Interviewer: The binder covers a patch on a DUF86 domain-containing protein from Cytophagales, where two helical stretches and a short loop present aromatic and aliphatic side chains among polar and charged ones.

The target is: MNNQIKKSLTDILICIDGINFHLQGKQDFVWYTNSITVKRAVERELSIIGEAVSRILKSDKNFPLSKAPEIIAFRNRVIHAYDAVDDNLVWKIIVKDIPVLQREILALM

The starting minibinder is: SDAVDEFLEMVKNLKDPDSEAGKLFQEAAQVLKESRKRGKFTDADKKELNRLLFLLILVDDKNFDIISALGKALVAADKNQ

Backbone model:
């Protein structure tokens, strides 16, 4: 595994910790939708994650990240978003996709 | 509200009502129906719907439209308490 991929994987793990920090350990969708500062921070963390995943796949197209399509697609929506980001989609990514991504990365490092 | 009615209608029309996800959608619908009968959306109702939303996201992989409708219904119900 080359050093650029290792750095990108580390950046992803740091951003995942950031998401968990911003969510304050709350499993509360209503609180999230009403917390504009938290939403902006989480959206930014997810965008950074998506960029890092894209860089990994450009370096190794077969790199085993099963949720890469979902995470890259979300980053692309945030980049092109003139409209507000869909909180339901963010919540799905946080609850379902991010834990899988984290587990896969930790297993590789 | 319209968001709650939309969710309830989607649950009524589920293709797979006996699946694990189908049962959880119906539990969420029941929470909202009972809240409407009482005329009050309580903190306990909100906590239960957050739990069901979490479980549905984990177990369901084909009904994101209904999951999204539940999220919207939860927000709408909370605003009207």
């Amino acid at each position: 595994m080359n050093n650029q991929i290792k750095k990108s994987l580390t950046d992803i793990l740091i951003c995942i910790d950031g998401i968990n920090f911003h969510l304050q350990g709350k499993q509360d969708f209503v609180w999230y939708t009403n917390s504009i500062t938290v939403k902006r921070a989480v959206e930014r963390e997810l965008s950074i994650i998506g960029e890092a995943v894209s860089r990994i796949l450009k370096s190794d197209k077969n790199f085993p990240l099963s949720k890469a399509p979902e995470i890259i697609a979300f980053r692309n929506r945030v980049i092109h978003a003139y409209d507000a980001v869909d909180d339901n989609l963010v919540w799905k990514i946080i609850v379902k996709d991010i834990p899988v991504l984290q587990r896969e990365i930790l297993a590789l490092m | 509200s319209d968001a709650v009615d939309e969710f309830l209608e989607m649950v009524k029309n589920l293709k797979d009502p006996d699946s694990e996800a189908g049962k959880l959608f119906q539990e969420a619908a029941q929470v909202l129906k009972e809240s409407r009968k009482r005329g009050k959306f309580t903190d306990a109702d909100k906590k239960e719907l957050n739990r069901l939303l979490f479980l549905l996201i984990l177990v369901d992989d084909k009904n994101f439209d209904i999951i999204s409708a539940l999220g919207k219904a939860l927000v709408a119900a909370d605003k009207n308490q």

How do they meet?

Designer: All structures and binding changes here are computed, not measured. On the binder's third helix, L53, F54, I57 and L58 cover the area around target F29, W91 and V95. Its fourth helix runs from target N88 and L89 toward V30 and T33. Each trial is compared with the parent sequence, the best design so far.

Interviewer: What does L to F at position 58, on the third helix, do?

Designer: It is predicted to bind far worse. Binder L58 rests against target V95, and the variant has no reliable docked arrangement. The ring may be too bulky there.

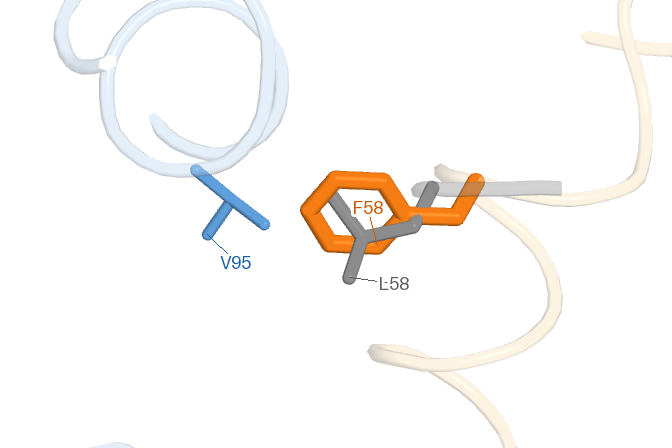
L to F at position 58 beside target V95, with the old side chain gray, the new one orange and the target's residues blue. Only one of the repeated predictions is pictured each time, with dashes for its possible hydrogen bonds; some don't hold up in repeat predictions, and the text doesn't count them.

Interviewer: And F to T at position 54, one turn earlier?

Designer: That scores far below the parent sequence. Binder F54 lies against target Q27 and V95, which threonine only grazes. Binder L53 also loses target W91, and binder S68 its hydrogen bond to target N88, suggesting that the large side chain helps seat both helices.

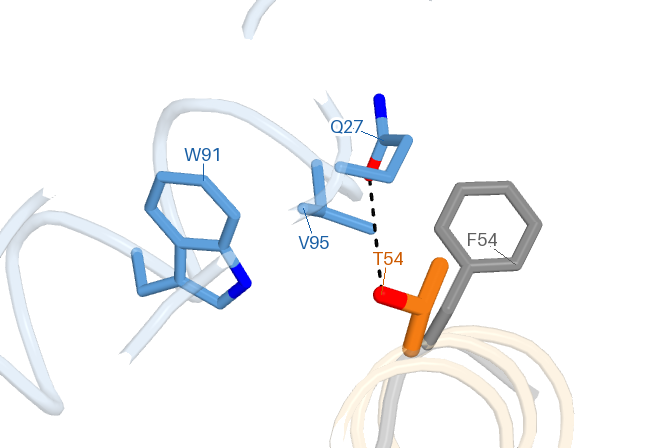
F to T at position 54, with target Q27, W91 and V95.

Interviewer: What about I to V at position 57 with L to A at position 74, on the fourth helix?

Designer: The pair underperforms badly in silico. Binder I57 nestles among target W91, K92, V95 and K96, while binder L74 meets target V30. Both swaps remove nonpolar bulk, but the variant cannot be placed confidently, and neither can be blamed alone.

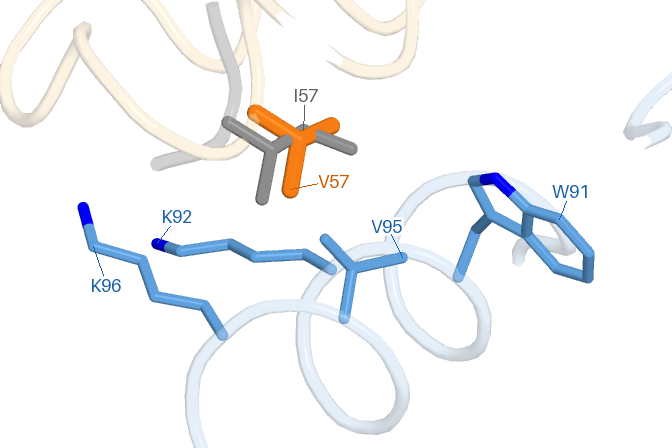
I to V at position 57, with target W91, K92, V95 and K96.

Interviewer: How does G to V at position 71, on the fourth helix, fare?

Designer: It is predicted to weaken binding sharply. Binder G71 just brushes target F29 and N88, and valine yields no dependable complex. Having no side chain probably lets the helix approach closely.

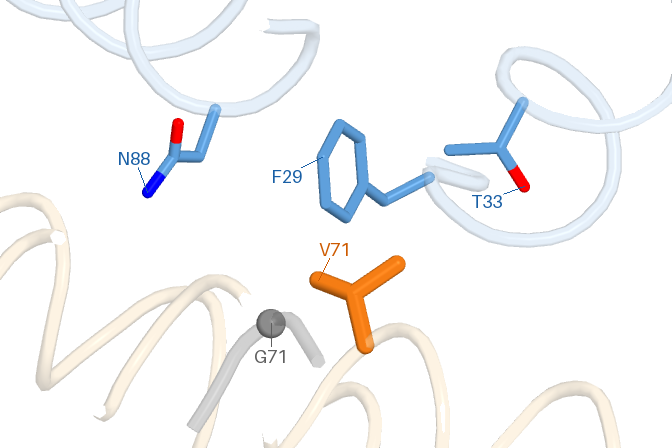
G to V at position 71, with target F29, T33 and N88.

Interviewer: Take N to I at position 50 with S to H at position 68, one on each helix.

Designer: Predicted binding is much worse. Binder N50 hydrogen-bonds to target D28 and the backbone of F29, and binder S68 to target N88. Isoleucine's side chain cannot make such bonds and histidine needs more room, so either could explain the variant's uncertain placement.

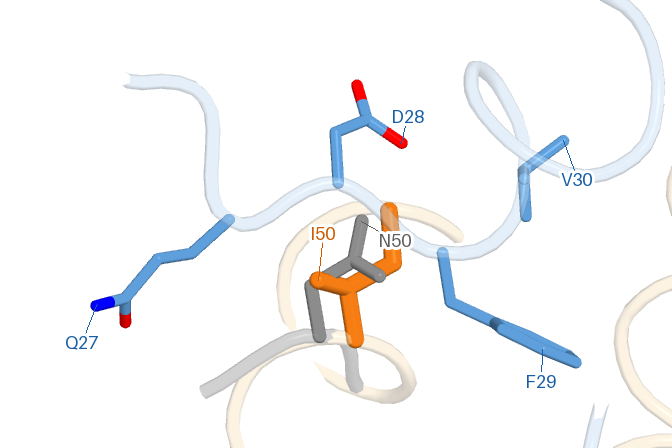
N to I at position 50, with target Q27, D28, F29 and V30.

Interviewer: What comes of F to D at position 64 with L to I at position 74, both on the fourth helix?

Designer: They score far below the parent sequence. Binder F64 covers target N88, L89 and K92, and aspartate trades that for a salt bridge to K92. Binder I74 still reaches target V30, but binder L53 loses target W91, and binder I57 its backbone hydrogen bond to target K96. The charge pair may be poor compensation for the ring, though the swaps aren't separated.

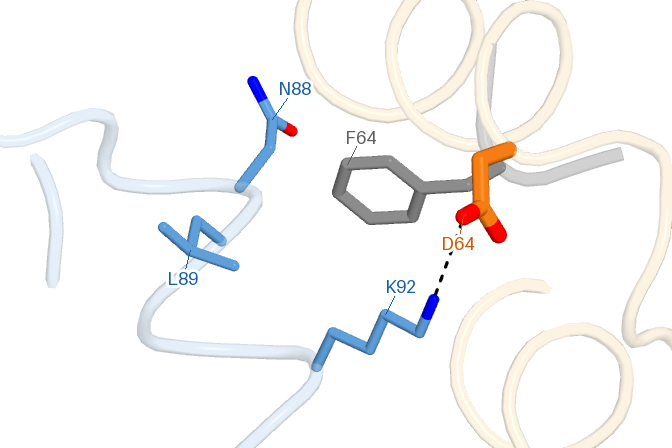
F to D at position 64, with target N88, L89 and K92.

Interviewer: And D to S at position 60, in the loop between those helices, with L to R at position 74?

Designer: This trial is predicted to bind much worse. Binder D60 has a backbone hydrogen bond to target K96, and binder L74 touches target V30. Arginine's charge may suit that valine poorly, but there is no trustworthy complex to show which swap matters.

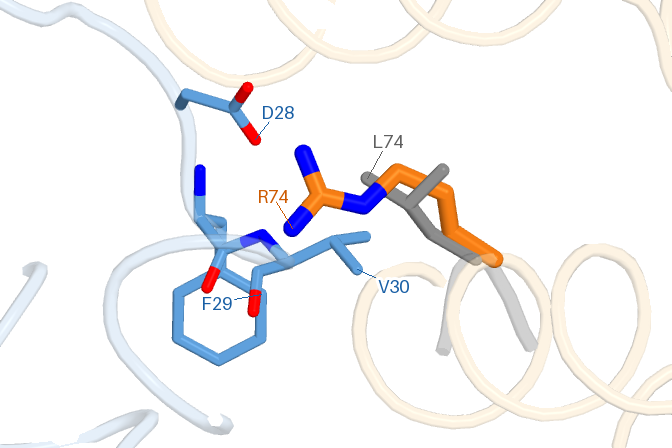
L to R at position 74, overlaid on the parent sequence's pose, with target D28, F29 and V30.

Interviewer: What happens with G to Y at position 71?

Designer: It underperforms heavily in silico. Glycine's light touch on target F29 and N88 gives way to an unresolved binding mode. As with valine, crowding is the likely cause.

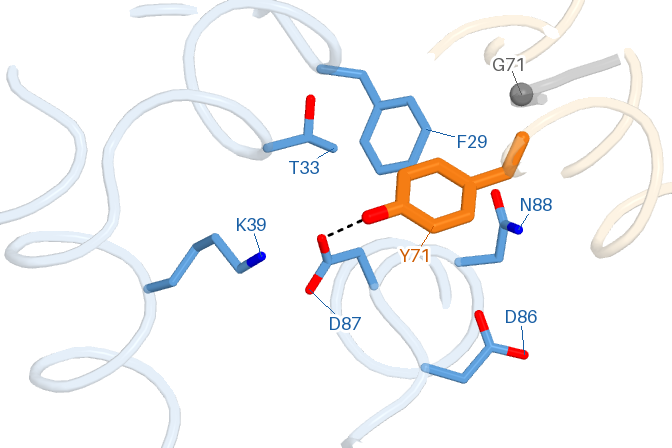
G to Y at position 71, with target residues including F29, T33 and N88.

Interviewer: How about S to L at position 68?

Designer: The swap is predicted to weaken binding greatly. Leucine still touches target N88 but gives up serine's hydrogen bond. Binder L53 and I57 also lose target W91, and binder F64 loses target N88, as though the extra bulk props the interface open.

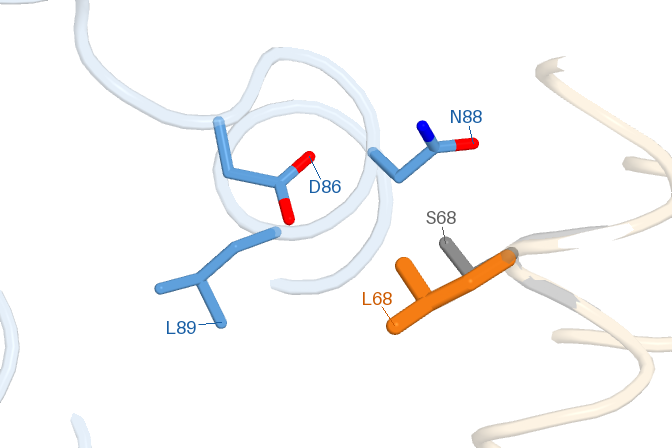
S to L at position 68, with target D86, N88 and L89.

Interviewer: And V to M at position 75, further along that helix?

Designer: It scores far below the parent sequence. Methionine keeps valine's contacts with target F29 and T33 and adds V30, while binder L53 loses target W91. These contacts don't readily explain so large a drop.

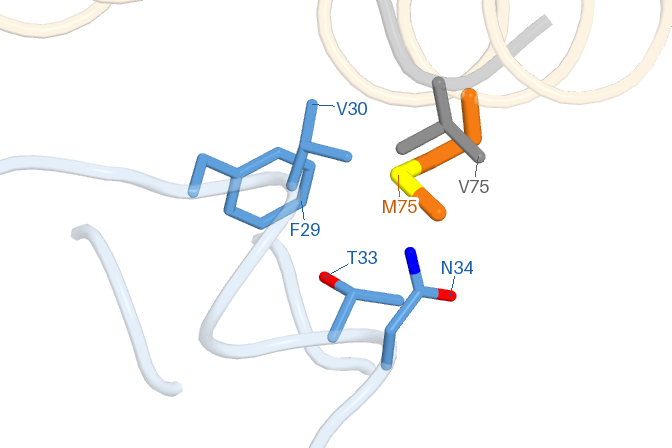
V to M at position 75, with target F29, V30, T33 and N34.

Interviewer: What of N to M at position 50 with L to Y at position 74?

Designer: Together they are predicted to bind far worse. No convincing complex emerges. Methionine cannot reproduce binder N50's side-chain hydrogen bonding around target D28 and F29, a plausible cause, but tyrosine's own effect beside target V30 is unknown.

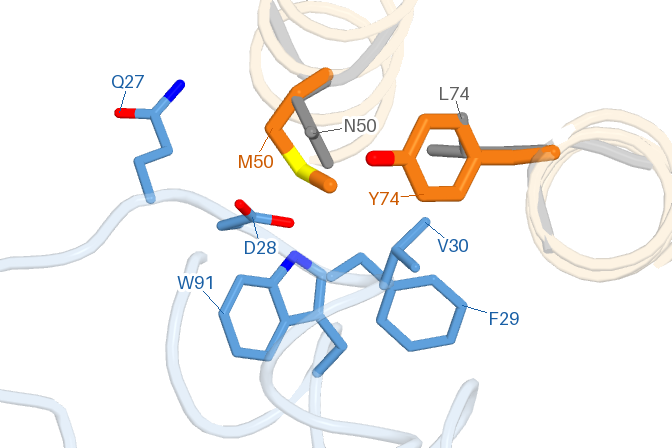
N to M at position 50 and L to Y at position 74, overlaid on the parent sequence's pose, with target Q27, D28, F29, V30 and W91.

Interviewer: Consider G to E at position 71 with L to N at position 74.

Designer: That pair falls far short of the parent sequence in silico. Its placement is uncertain. Glutamate may crowd target F29 and N88, and asparagine offers target V30 less nonpolar surface than leucine does.

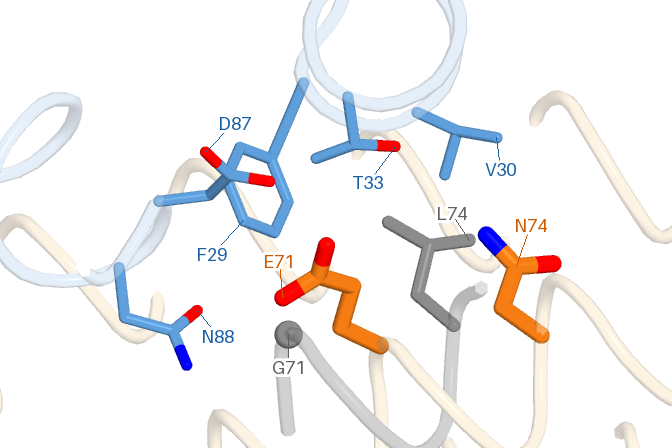
G to E at position 71 and L to N at position 74, with target F29, V30, T33, D87 and N88.

Interviewer: What does I to L at position 57 do?

Designer: Predicted binding weakens substantially. Leucine keeps target W91, K92 and V95 and the backbone hydrogen bond to K96, but no longer packs against K96, and binder F64 loses target L89. The two side chains are isomers, so shape seems to matter here.

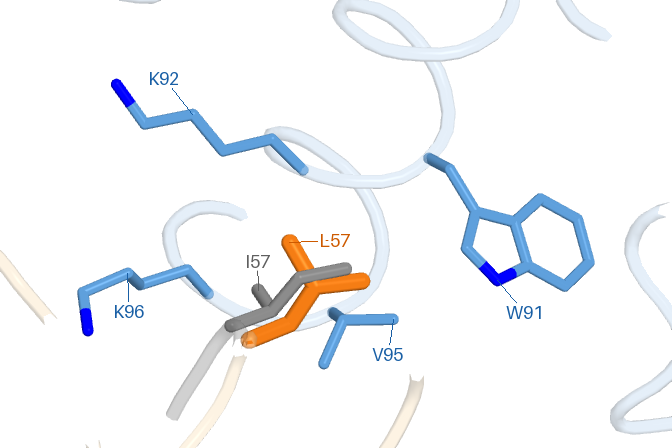
I to L at position 57, with target W91, K92, V95 and K96.

Interviewer: And L to D at position 58?

Designer: It scores far lower than the parent sequence. Leucine's contact with target V95 gives way to no reliable fit, perhaps because burying a carboxylate against valine is costly.

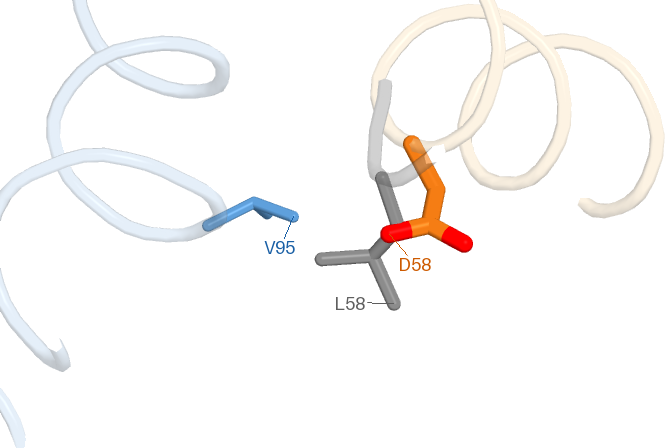
L to D at position 58, with target V95.

Interviewer: What about L to F at position 74 with D to Y at position 78, both on the fourth helix?

Designer: The pair is predicted to bind better, and both swaps enter the parent sequence. Binder F74 reaches target F29 as well as V30, binder Y78 lies against V30 as aspartate did, and binder K46 gains a salt bridge to target D28. The rings plausibly cover this nonpolar patch more fully, though neither earns the credit alone.

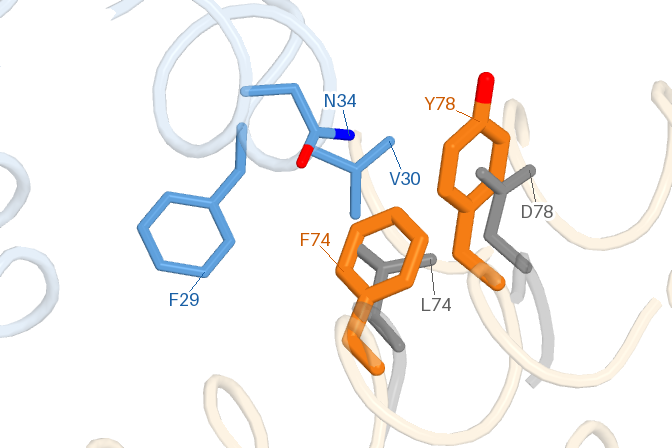
L to F at position 74 and D to Y at position 78, with target F29, V30 and N34.

Interviewer: How does L to I at position 58 fare?

Designer: It scores about level with the new parent sequence, so leucine stays. Both touch target V95. Given the phenylalanine and aspartate trials, a medium aliphatic side chain seems to suit this spot.

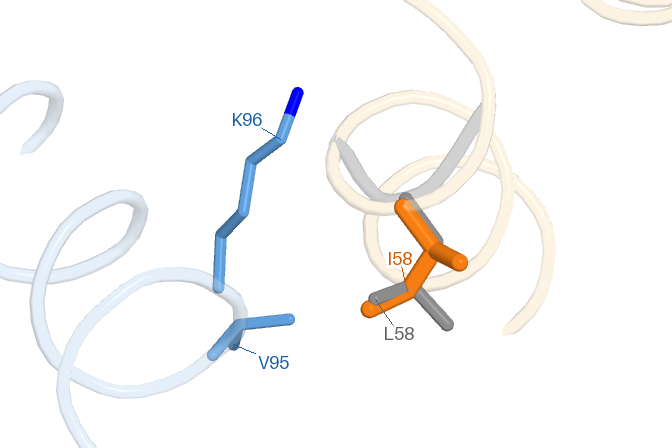
L to I at position 58, with target V95 and K96.

Interviewer: And K to N at position 72, on the fourth helix?

Designer: It outperforms the parent sequence in silico and is kept. Lysine hardly reaches target N88, whereas asparagine hydrogen-bonds to it, and binder S68 gains a backbone hydrogen bond to the same residue. The short amide appears well placed to pair with the target's amide.

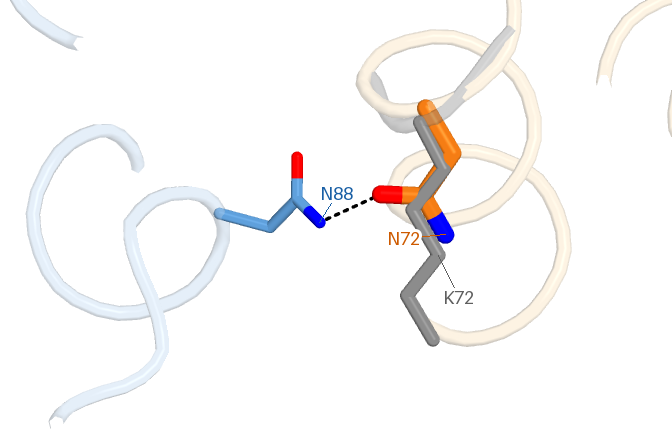
K to N at position 72, with target N88.

Interviewer: Which design is best overall?

Designer: The one with K to N at position 72, L to F at position 74 and D to Y at position 78. It is predicted to bind far better than the start, with a confidently modelled interface.

Its sequence is: SDAVDEFLEMVKNLKDPDSEAGKLFQEAAQVLKESRKRGKFTDADKKELNRLLFLLILVDDKNFDIISALGNAFVAAYKNQ

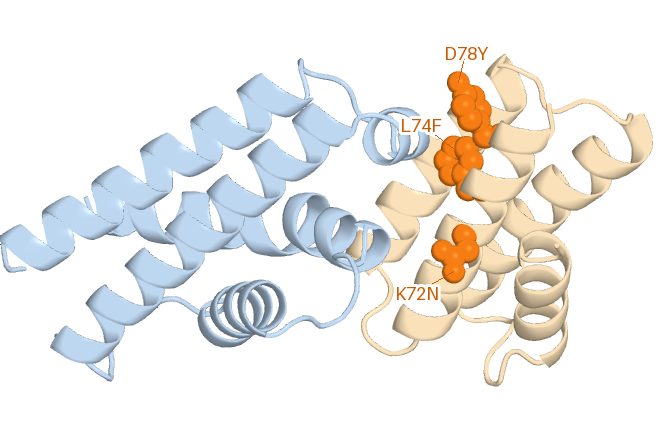
The final complex, with the target pale blue, the binder pale orange and side chains that differ from the start as orange spheres.

Interviewer: So what does this target want from a binder?

Designer: The predictions favor closely fitted nonpolar side chains around target W91 and V95: binder F54, isoleucine at 57, and leucine or isoleucine at 58. Over target F29, V30 and T33, they favor binder F74 and Y78 together, with V75 retained. Target N88 is best met by small hydrogen-bonding partners, binder S68 and N72. Binder N50, D60 and F64 seem worth keeping, though they change only in paired swaps. The predictions argue against replacing binder G71, shrinking F54, adding bulk at 68, or putting a ring or negative charge at 58.